Target, holo-[acyl-carrier-protein] synthase from Clostridia: MIYGIGVDTTSVSRIEKSMKSDSFMRRVFGADELCMFEKKNYSAETVAANFAAKEALSKALGCGIMGFSLCEAQALRGENGVPYYKLSGKLEETIKEKKLRCLLSLTHEGGFATAFAVLEEEEN

Starting nanobody (both chains numbered sequentially): QVQLQESGGGLVQAGGSLRLSCAVSGITVSTYDMYWYRQAPGKQRELVAIIFDDGGTLYADSAKGRFTISRDNTKNTVYLQMDNLKPEDTAVYYCNAKVDDEQYWGQGTQVTVSS

A model of the two together, with the target as the first chain:
């Protein structure tokens, strides 16, 4: 059963400006994300997609004032580039307590990145 | 004791501008990340802008190109310059600081944009 959904669209050019700040990069993104960005030459489209993923998740959870640190919701790429969340900290505890599974879809086009987050109730 | 006090809100016509101020005491604004949030009636509070301790900034897409966050370290004050205002910008605007594991909020200032 669907617990919640969230969508966010983030401007690539806005993220490019924010990326000049080391504090932005280290406060918003987790270590695995930073490693992935380095391998992708810090593509602004990838960074924007990952930022949108965090906002989409917060909307799906309904926590209107950041109820978790953004770096706790890492957006990574698996086989064939399929995006997924890797959760940590308080966010991970909350998701486990609510018995939810987090699903992620990403796209970018025309200078924008869009993320869709789906929270699905686990069986049992 | 950390205290945040917003000012500068009001009624403005679409296309107009406002400058919000957040006077901060109890901490130095350049040491911490400072935030602007807003909450429209019936909606959850949403992020508008961040100014990081190193001066870097981040804006929500709804604010891009129209809003500018800044600070004046000599006055210990954070600003939000809002240009080309739209009716959908109508909300209570809140200043926020995250200090260690605690968050501090101002009382909010009402911004109303008429068409």
């Amino acid at each position: 059963m669907i617990y919640g959904i969230g969508v966010d669209t983030t401007s690539v050019s806005r993220i490019e400006k924010s990326m000049k700040s080391d504090s932005f990069m280290r406060r918003v993104f987790g270590a695995d994300e930073l490693c992935m960005f380095e391998k992708k030459n810090y593509s602004a489209e990838t960074v924007a997609a990952n930022f949108a993923a965090k906002e989409a998740l917060s909307k799906a959870l309904g926590c209107g004032i950041m109820g978790f640190s953004l770096c706790e919701a890492q957006a990574l790429r698996g086989e064939n580039g399929v995006p997924y969340y890797k959760l940590s900290g308080k966010l991970e505890e909350t998701i486990k307590e609510k018995k939810l599974r987090c699903l992620l879809s990403l796209t970018h086009e025309g200078g924008f990145a869009t993320a869709f987050a789906v929270l699905e109730e686990e069986e049992n | 004791q950390v205290q945040l006090q917003e000012s500068g809100g009001g009624l403005v016509q679409a296309g107009g501008s406002l400058r919000l101020s957040c006077a901060v005491s109890g901490i130095t604004v350049s040491t911490y990340d400072m935030y602007w949030y807003r909450q429209a009636p019936g909606k959850q509070r949403e992020l508008v802008a961040i100014i990081f301790d190193d001066g870097g900034t981040l804006y929500a897409d709804s604010a891009k190109g129209r809003f500018t966050i800044s600070r004046d370290n000599t006055k210990n004050t954070v600003y939000l310059q809002m240009d080309n205002l739209k009716p959908e910008d109508t909300a209570v605007y809140y200043c926020n600081a995250k200090v260690d594991d605690e968050q501090y909020w101002g009382q909010g200032t009402q911004v109303t944009v008429s068409s």

All structures and binding outcomes here were computed, not measured.

## Trial 1

Against the starting design, the first reference, F52L+Q103L was predicted to give a poorer binder. F52 in CDR2 had packed on target S23 and F24, while Q103 in CDR3 grazed target M66. The variant could not be placed reliably, so losing the aromatic ring was only a possible cause.

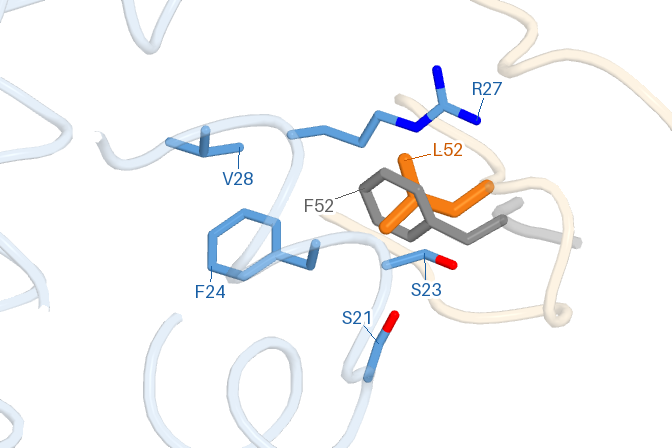
F52L beside target S23, F24, R27 and V28, with the old side chain gray, the new one orange and target residues blue. Each close-up shows one of several predicted models, with close polar atoms joined by dashes; the text follows the consensus of the predictions, so the two can differ.

## Trial 2

The Y59L+K98D variant was predicted to bind more avidly than the reference, and replaced it. In CDR3, K98 had only brushed target M66, whereas D98 packed against target S69 and hydrogen-bonded to it, as suits a carboxylate facing a hydroxyl. CDR2 residue 59 kept its backbone hydrogen bond to target R14.

The pose also shifted. Framework Q44 gained a hydrogen bond to the target's I5 backbone, and R45 to target S58 and the M66 backbone, while binder D54 lost its bond to the target's S23 backbone. Neither mutation could be credited alone.

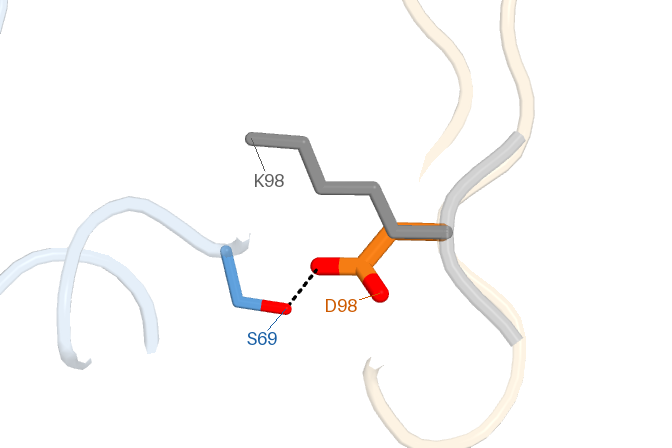
K98D near target S69, with the old binder laid onto the new pose.

## Trial 3

L58M+D101G behaved in the model as an improved binder and became the reference. In CDR2, M58 packed on target F24 and F51, as leucine had. In CDR3, glycine gave up a hydrogen bond to target S69 but removed a negative charge beside target E72. Relieved repulsion or methionine's flexibility may have helped, although binder R45 lost its bond to target M66 and binder K64 approached the like-charged target K17.

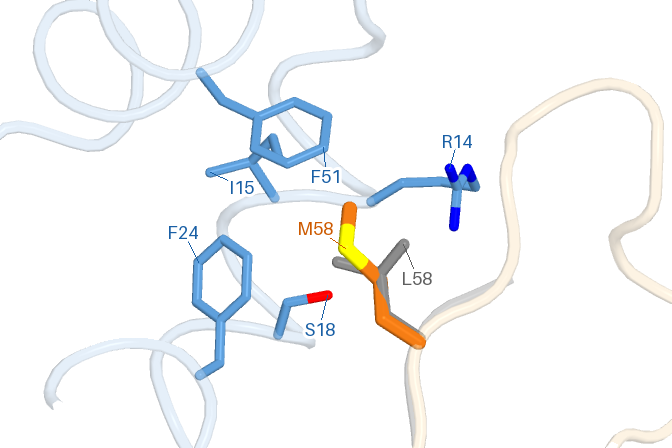
L58M among target R14, I15, S18, F24 and F51.

## Trial 4

Against the reference, F52Y+G101D lost on predicted binding by a wide margin. F52 had nestled against target S23, F24, R27 and V28, where an added hydroxyl might not fit, and D101 restored the acid that had sat near target E72. Without a trustworthy pose, both explanations remained guesses.

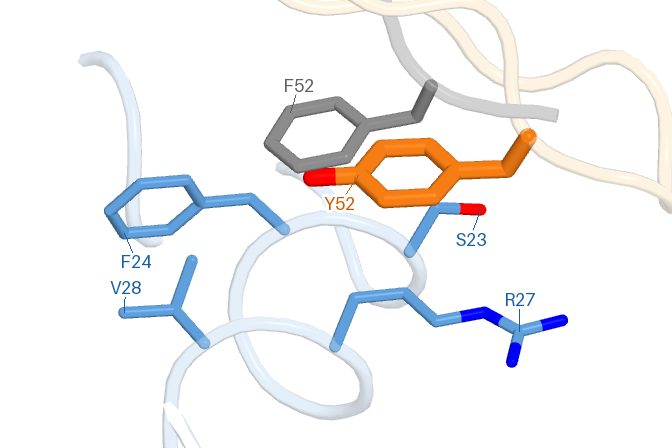
F52Y with target S23, F24, R27 and V28.

## Trial 5

Modeling suggested that, upon Y35S+F52Y, the binder lost much of its affinity. Y35 in CDR1 had lightly touched target L70, and the variant found no convincing placement. A second setback with Y52 cast suspicion on the hydroxyl, though removing the Y35 ring could also have mattered.

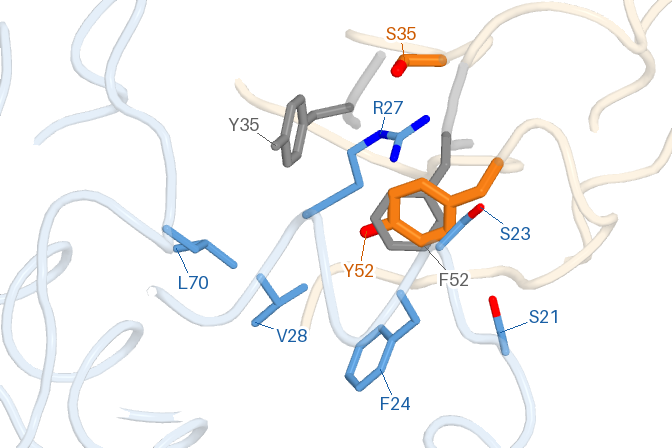
F52Y and Y35S with target S23, F24, R27, V28 and L70.

## Trial 6

Carrying G101E+Q103W, the binder was predicted to be severely impaired relative to the reference. E101 put a negative charge back beside target E72. W103 extended glutamine's packing on target G67 and F68 to S69, but binder D98 stopped packing on that serine, and L59 lost its bond to target R14. Repulsion and crowding were both plausible.

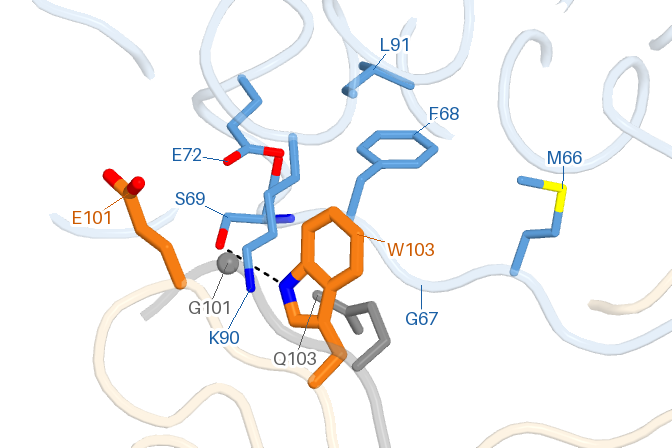
Q103W and G101E near target G67, F68, S69 and E72.

## Trial 7

D33N+D54E was predicted to leave a poorer binder than the reference. Neutral N33 in CDR1 lost aspartate's salt bridge and packing with target R27. In CDR2, E54 kept a hydrogen bond to target S23 and packed on it, but lost the salt bridge to target R26. This basic helix seemed to prefer well-placed acids.

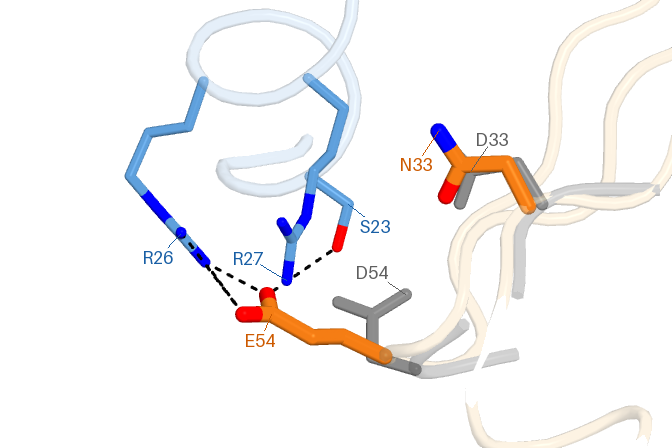
D54E and D33N facing target S23, R26 and R27.

## Trial 8

The M58F+D98Y variant was expected to bind far less avidly than the reference. F58 added target S18 to the packing on F24 and F51. Y98 lay on target F68 and S69 but lost the hydrogen bond to S69. Binder Q103 traded packing on target F68 for a bond to the M66 backbone, and Q44 lost its bond to target I5. Added bulk apparently did not make up for the lost interactions.

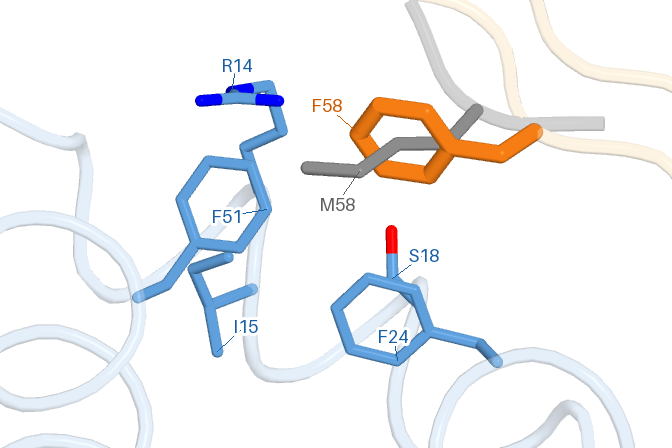
M58F among target R14, I15, S18, F24 and F51.

## Trial 9

L59F+G101D behaved computationally as a compromised binder. F59 kept the backbone hydrogen bond to target R14, which needs no particular side chain. D101 regained its bond to target S69 but pressed against E72, suggesting that the repulsion outweighed the bond, though F59 may have contributed.

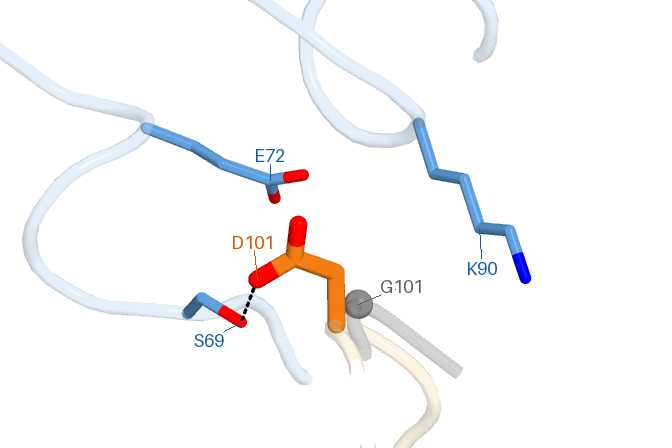
G101D near target S69, E72 and K90.

## Trial 10

Against the reference, D53Q+G101I lost heavily on computed binding. D53 in CDR2 had skimmed target R26 and R27, whereas neutral Q53 skimmed only R27. Isoleucine, like glycine, made only slight contact with target S69, E72 and K90, and the pose shifted. These contacts explained little, but lost charge attraction or a stiffer CDR3 was possible.

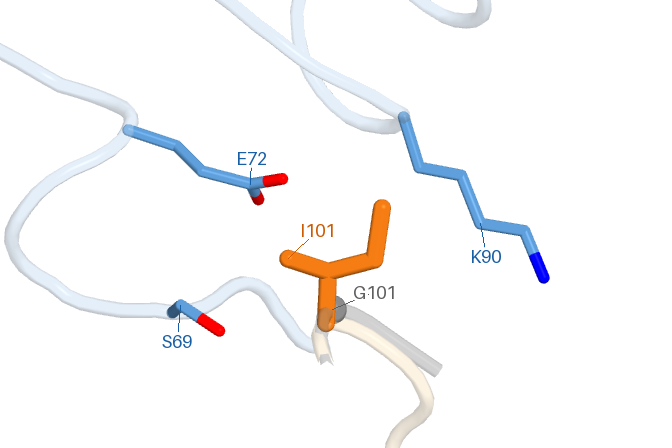
G101I near target S69, E72 and K90.

## Trial 11

Modeling suggested that the binder lost affinity upon M58Y+Q103F. Y58 still packed on target F24 and F51, and F103 reached beyond target G67 and F68 to S69. As in the W103 variant, binder D98 lost its packing on S69, hinting that a ring at 103 crowded it. Binder Q44 also lost its bond to target I5, and K64 neared the like-charged target R14.

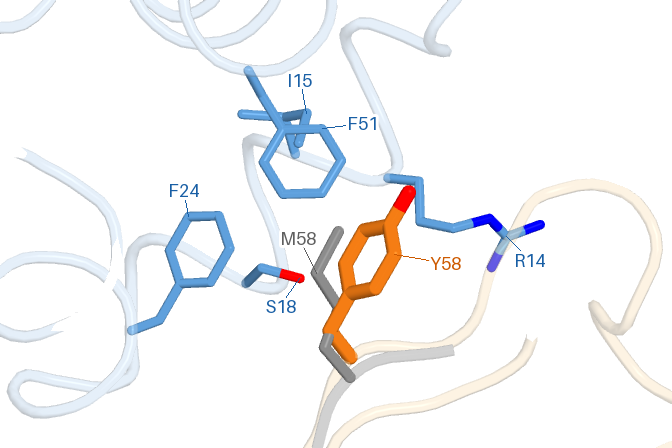
M58Y among target R14, I15, S18, F24 and F51.

## Trial 12

Carrying D53S+Q103E, the binder was expected to be greatly impaired in binding. The mutations removed an acid near target R26 and R27 and charged a side chain that had rested on target G67 and F68. Either could have been costly, and no dependable pose emerged to tell them apart.

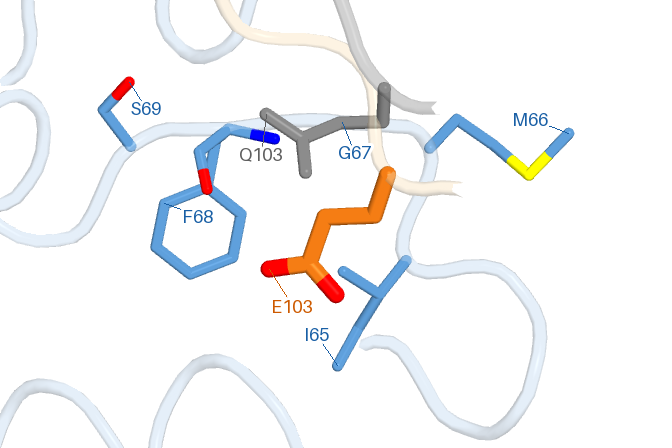
Q103E beside target M66, G67, F68 and S69.

## Trial 13

I50L+Q103E was predicted to leave a much poorer binder than the reference. I50 in CDR2 had made only glancing contact with target L70, and this variant also lacked a reliable pose. The recurrence of E103 suggested that a carboxylate suited the uncharged target loop poorly, without clearing I50L.

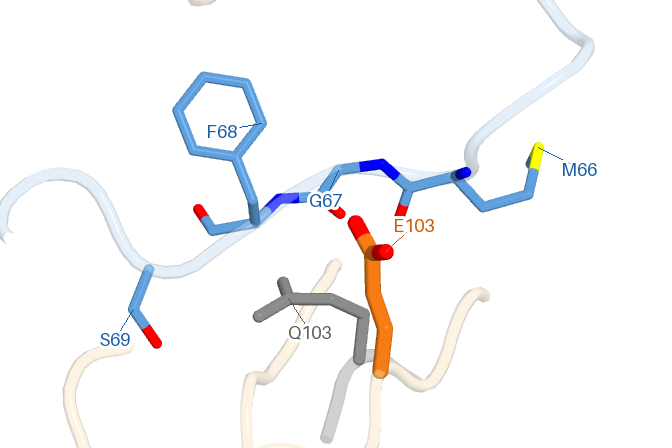
Q103E near target G67, F68 and S69, with the variant laid onto the earlier design's pose.

## Trial 14

The L59I+D98G variant was predicted to bind much less avidly than the reference, and its position on the target was unresolved. Glycine removed the side chain that had hydrogen-bonded to and packed on target S69. That seemed the likelier cause, since L59 had bonded to target R14 through its backbone.

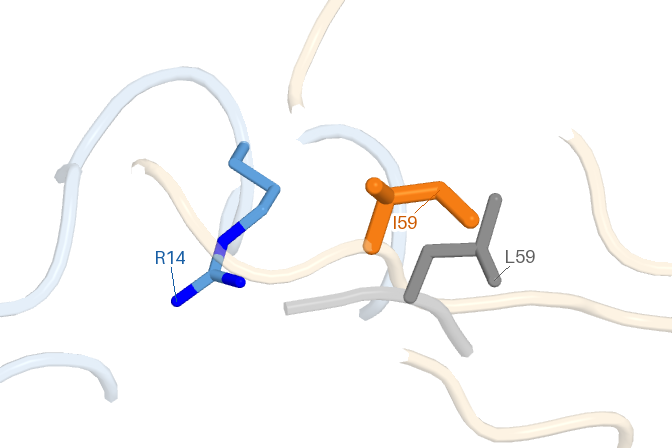
L59I beside target R14.

## Trial 15

M58F+Q103D behaved in the model as a badly compromised binder, with no credible pose. It put a rigid ring where methionine had fitted against target F24 and F51, and a short acid where glutamine had covered target G67 and F68. Both kinds of change had accompanied earlier predicted losses.

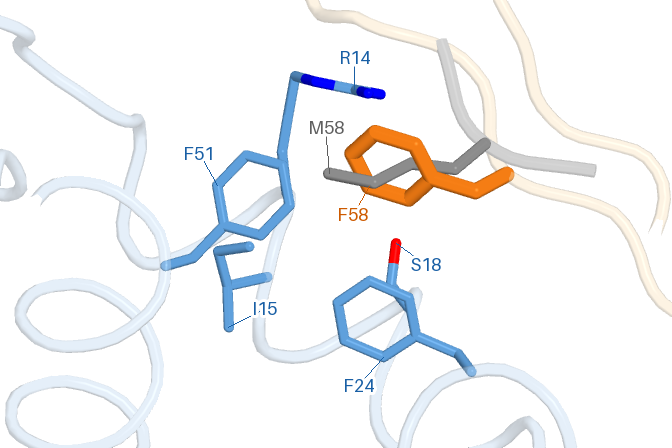
M58F among target R14, I15, S18, F24 and F51.

## Trial 16

Against the reference, D98N+E102W lost substantially on predicted binding and could not be positioned with confidence. N98 neutralized the partner of target S69, and W102 removed the CDR3 acid that had formed a salt bridge with target K90. Either charge might have been important.

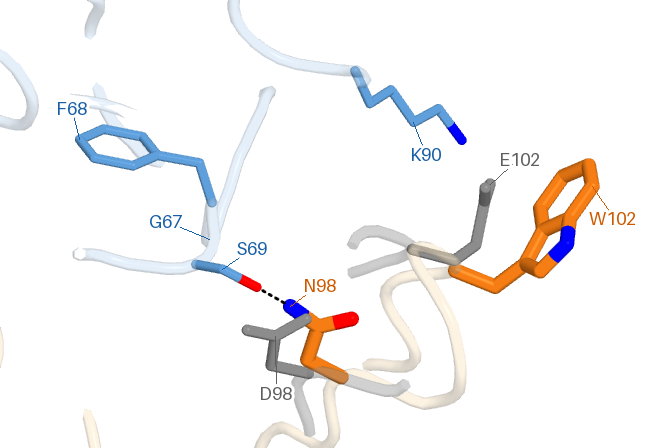
D98N and E102W near target G67, F68, S69 and K90.

## Trial 17

Modeling suggested that, upon D33E+G101L, the binder lost affinity. E33 preserved the salt bridge and packing with target R27, L101 only brushed target S69, C71 and E72, and binder Q103 gained a hydrogen bond to S69. The contacts did not explain the loss, though CDR3 may have benefited from glycine's small size or flexibility.

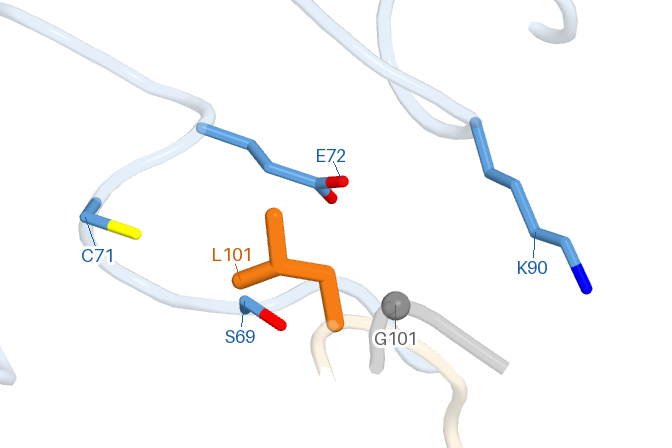
G101L near target S69, C71, E72 and K90.

## Trial 18

Carrying D53E+L59S, the binder was predicted to be improved in binding, and it became the reference. E53 kept a negative charge near target R26 while touching it only lightly. S59 lost the backbone hydrogen bond to target R14, and binder D61 stopped packing on that arginine. Binder K64 no longer sat near target K17, which may have eased repulsion, but the contacts gave no clear reason for the gain.

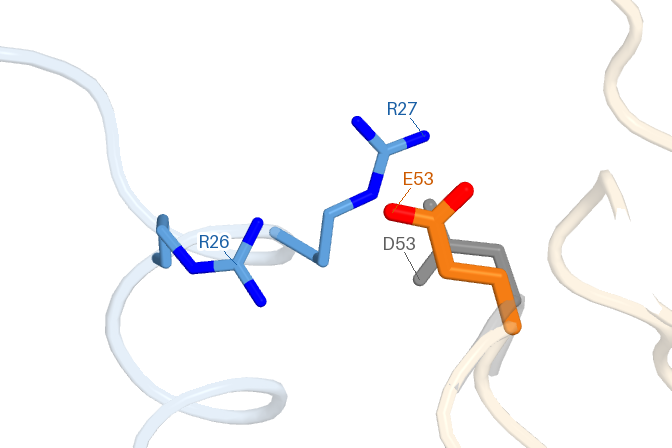
D53E near target R26 and R27.

## What the predictions favor

The best design came from trial 18 and carried D53E+L58M+Y59S+K98D+D101G. It was predicted to bind far better than the starting nanobody, with moderate confidence in its interface.

Final sequence: QVQLQESGGGLVQAGGSLRLSCAVSGITVSTYDMYWYRQAPGKQRELVAIIFEDGGTMSADSAKGRFTISRDNTKNTVYLQMDNLKPEDTAVYYCNADVDGEQYWGQGTQVTVSS

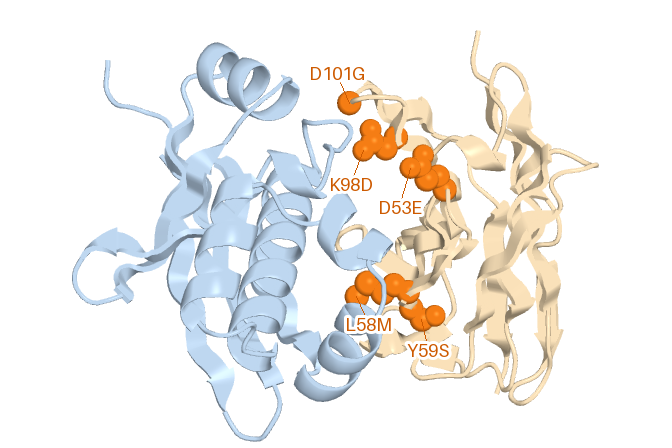
The final complex, with the target pale blue, the binder pale orange and side chains that differ from the start as orange spheres.

Because mutations came in pairs, each preference was an inference. On the target's helices, the predictions favored phenylalanine at binder position 52, against target S23, F24, R27 and V28, and flexible methionine at 58, against target F24 and F51. They also favored acids around target R26 and R27: binder D33 formed a salt bridge with R27, D54 hydrogen-bonded to S23, and both variants that neutralized 53 fared much worse. The backbone bond at binder position 59 appeared dispensable.

Around the target's M66–S69 loop, the predictions favored binder D98 to hydrogen-bond with S69, neutral Q103 to lie on G67 and F68, glycine at 101 near E72, and E102 to pair with K90. Unmutated framework residues completed the interface, with D61 on target T10, S11 and R14, Q44 on target I5 and K59, L47 on target E55, and W105 on target M66.

The changes to avoid, on these predictions, were leucine or tyrosine at binder position 52, aromatics at 58, acids or bulky side chains at 101 and 103, and loss of the carboxylates at 33, 53, 98 and 102.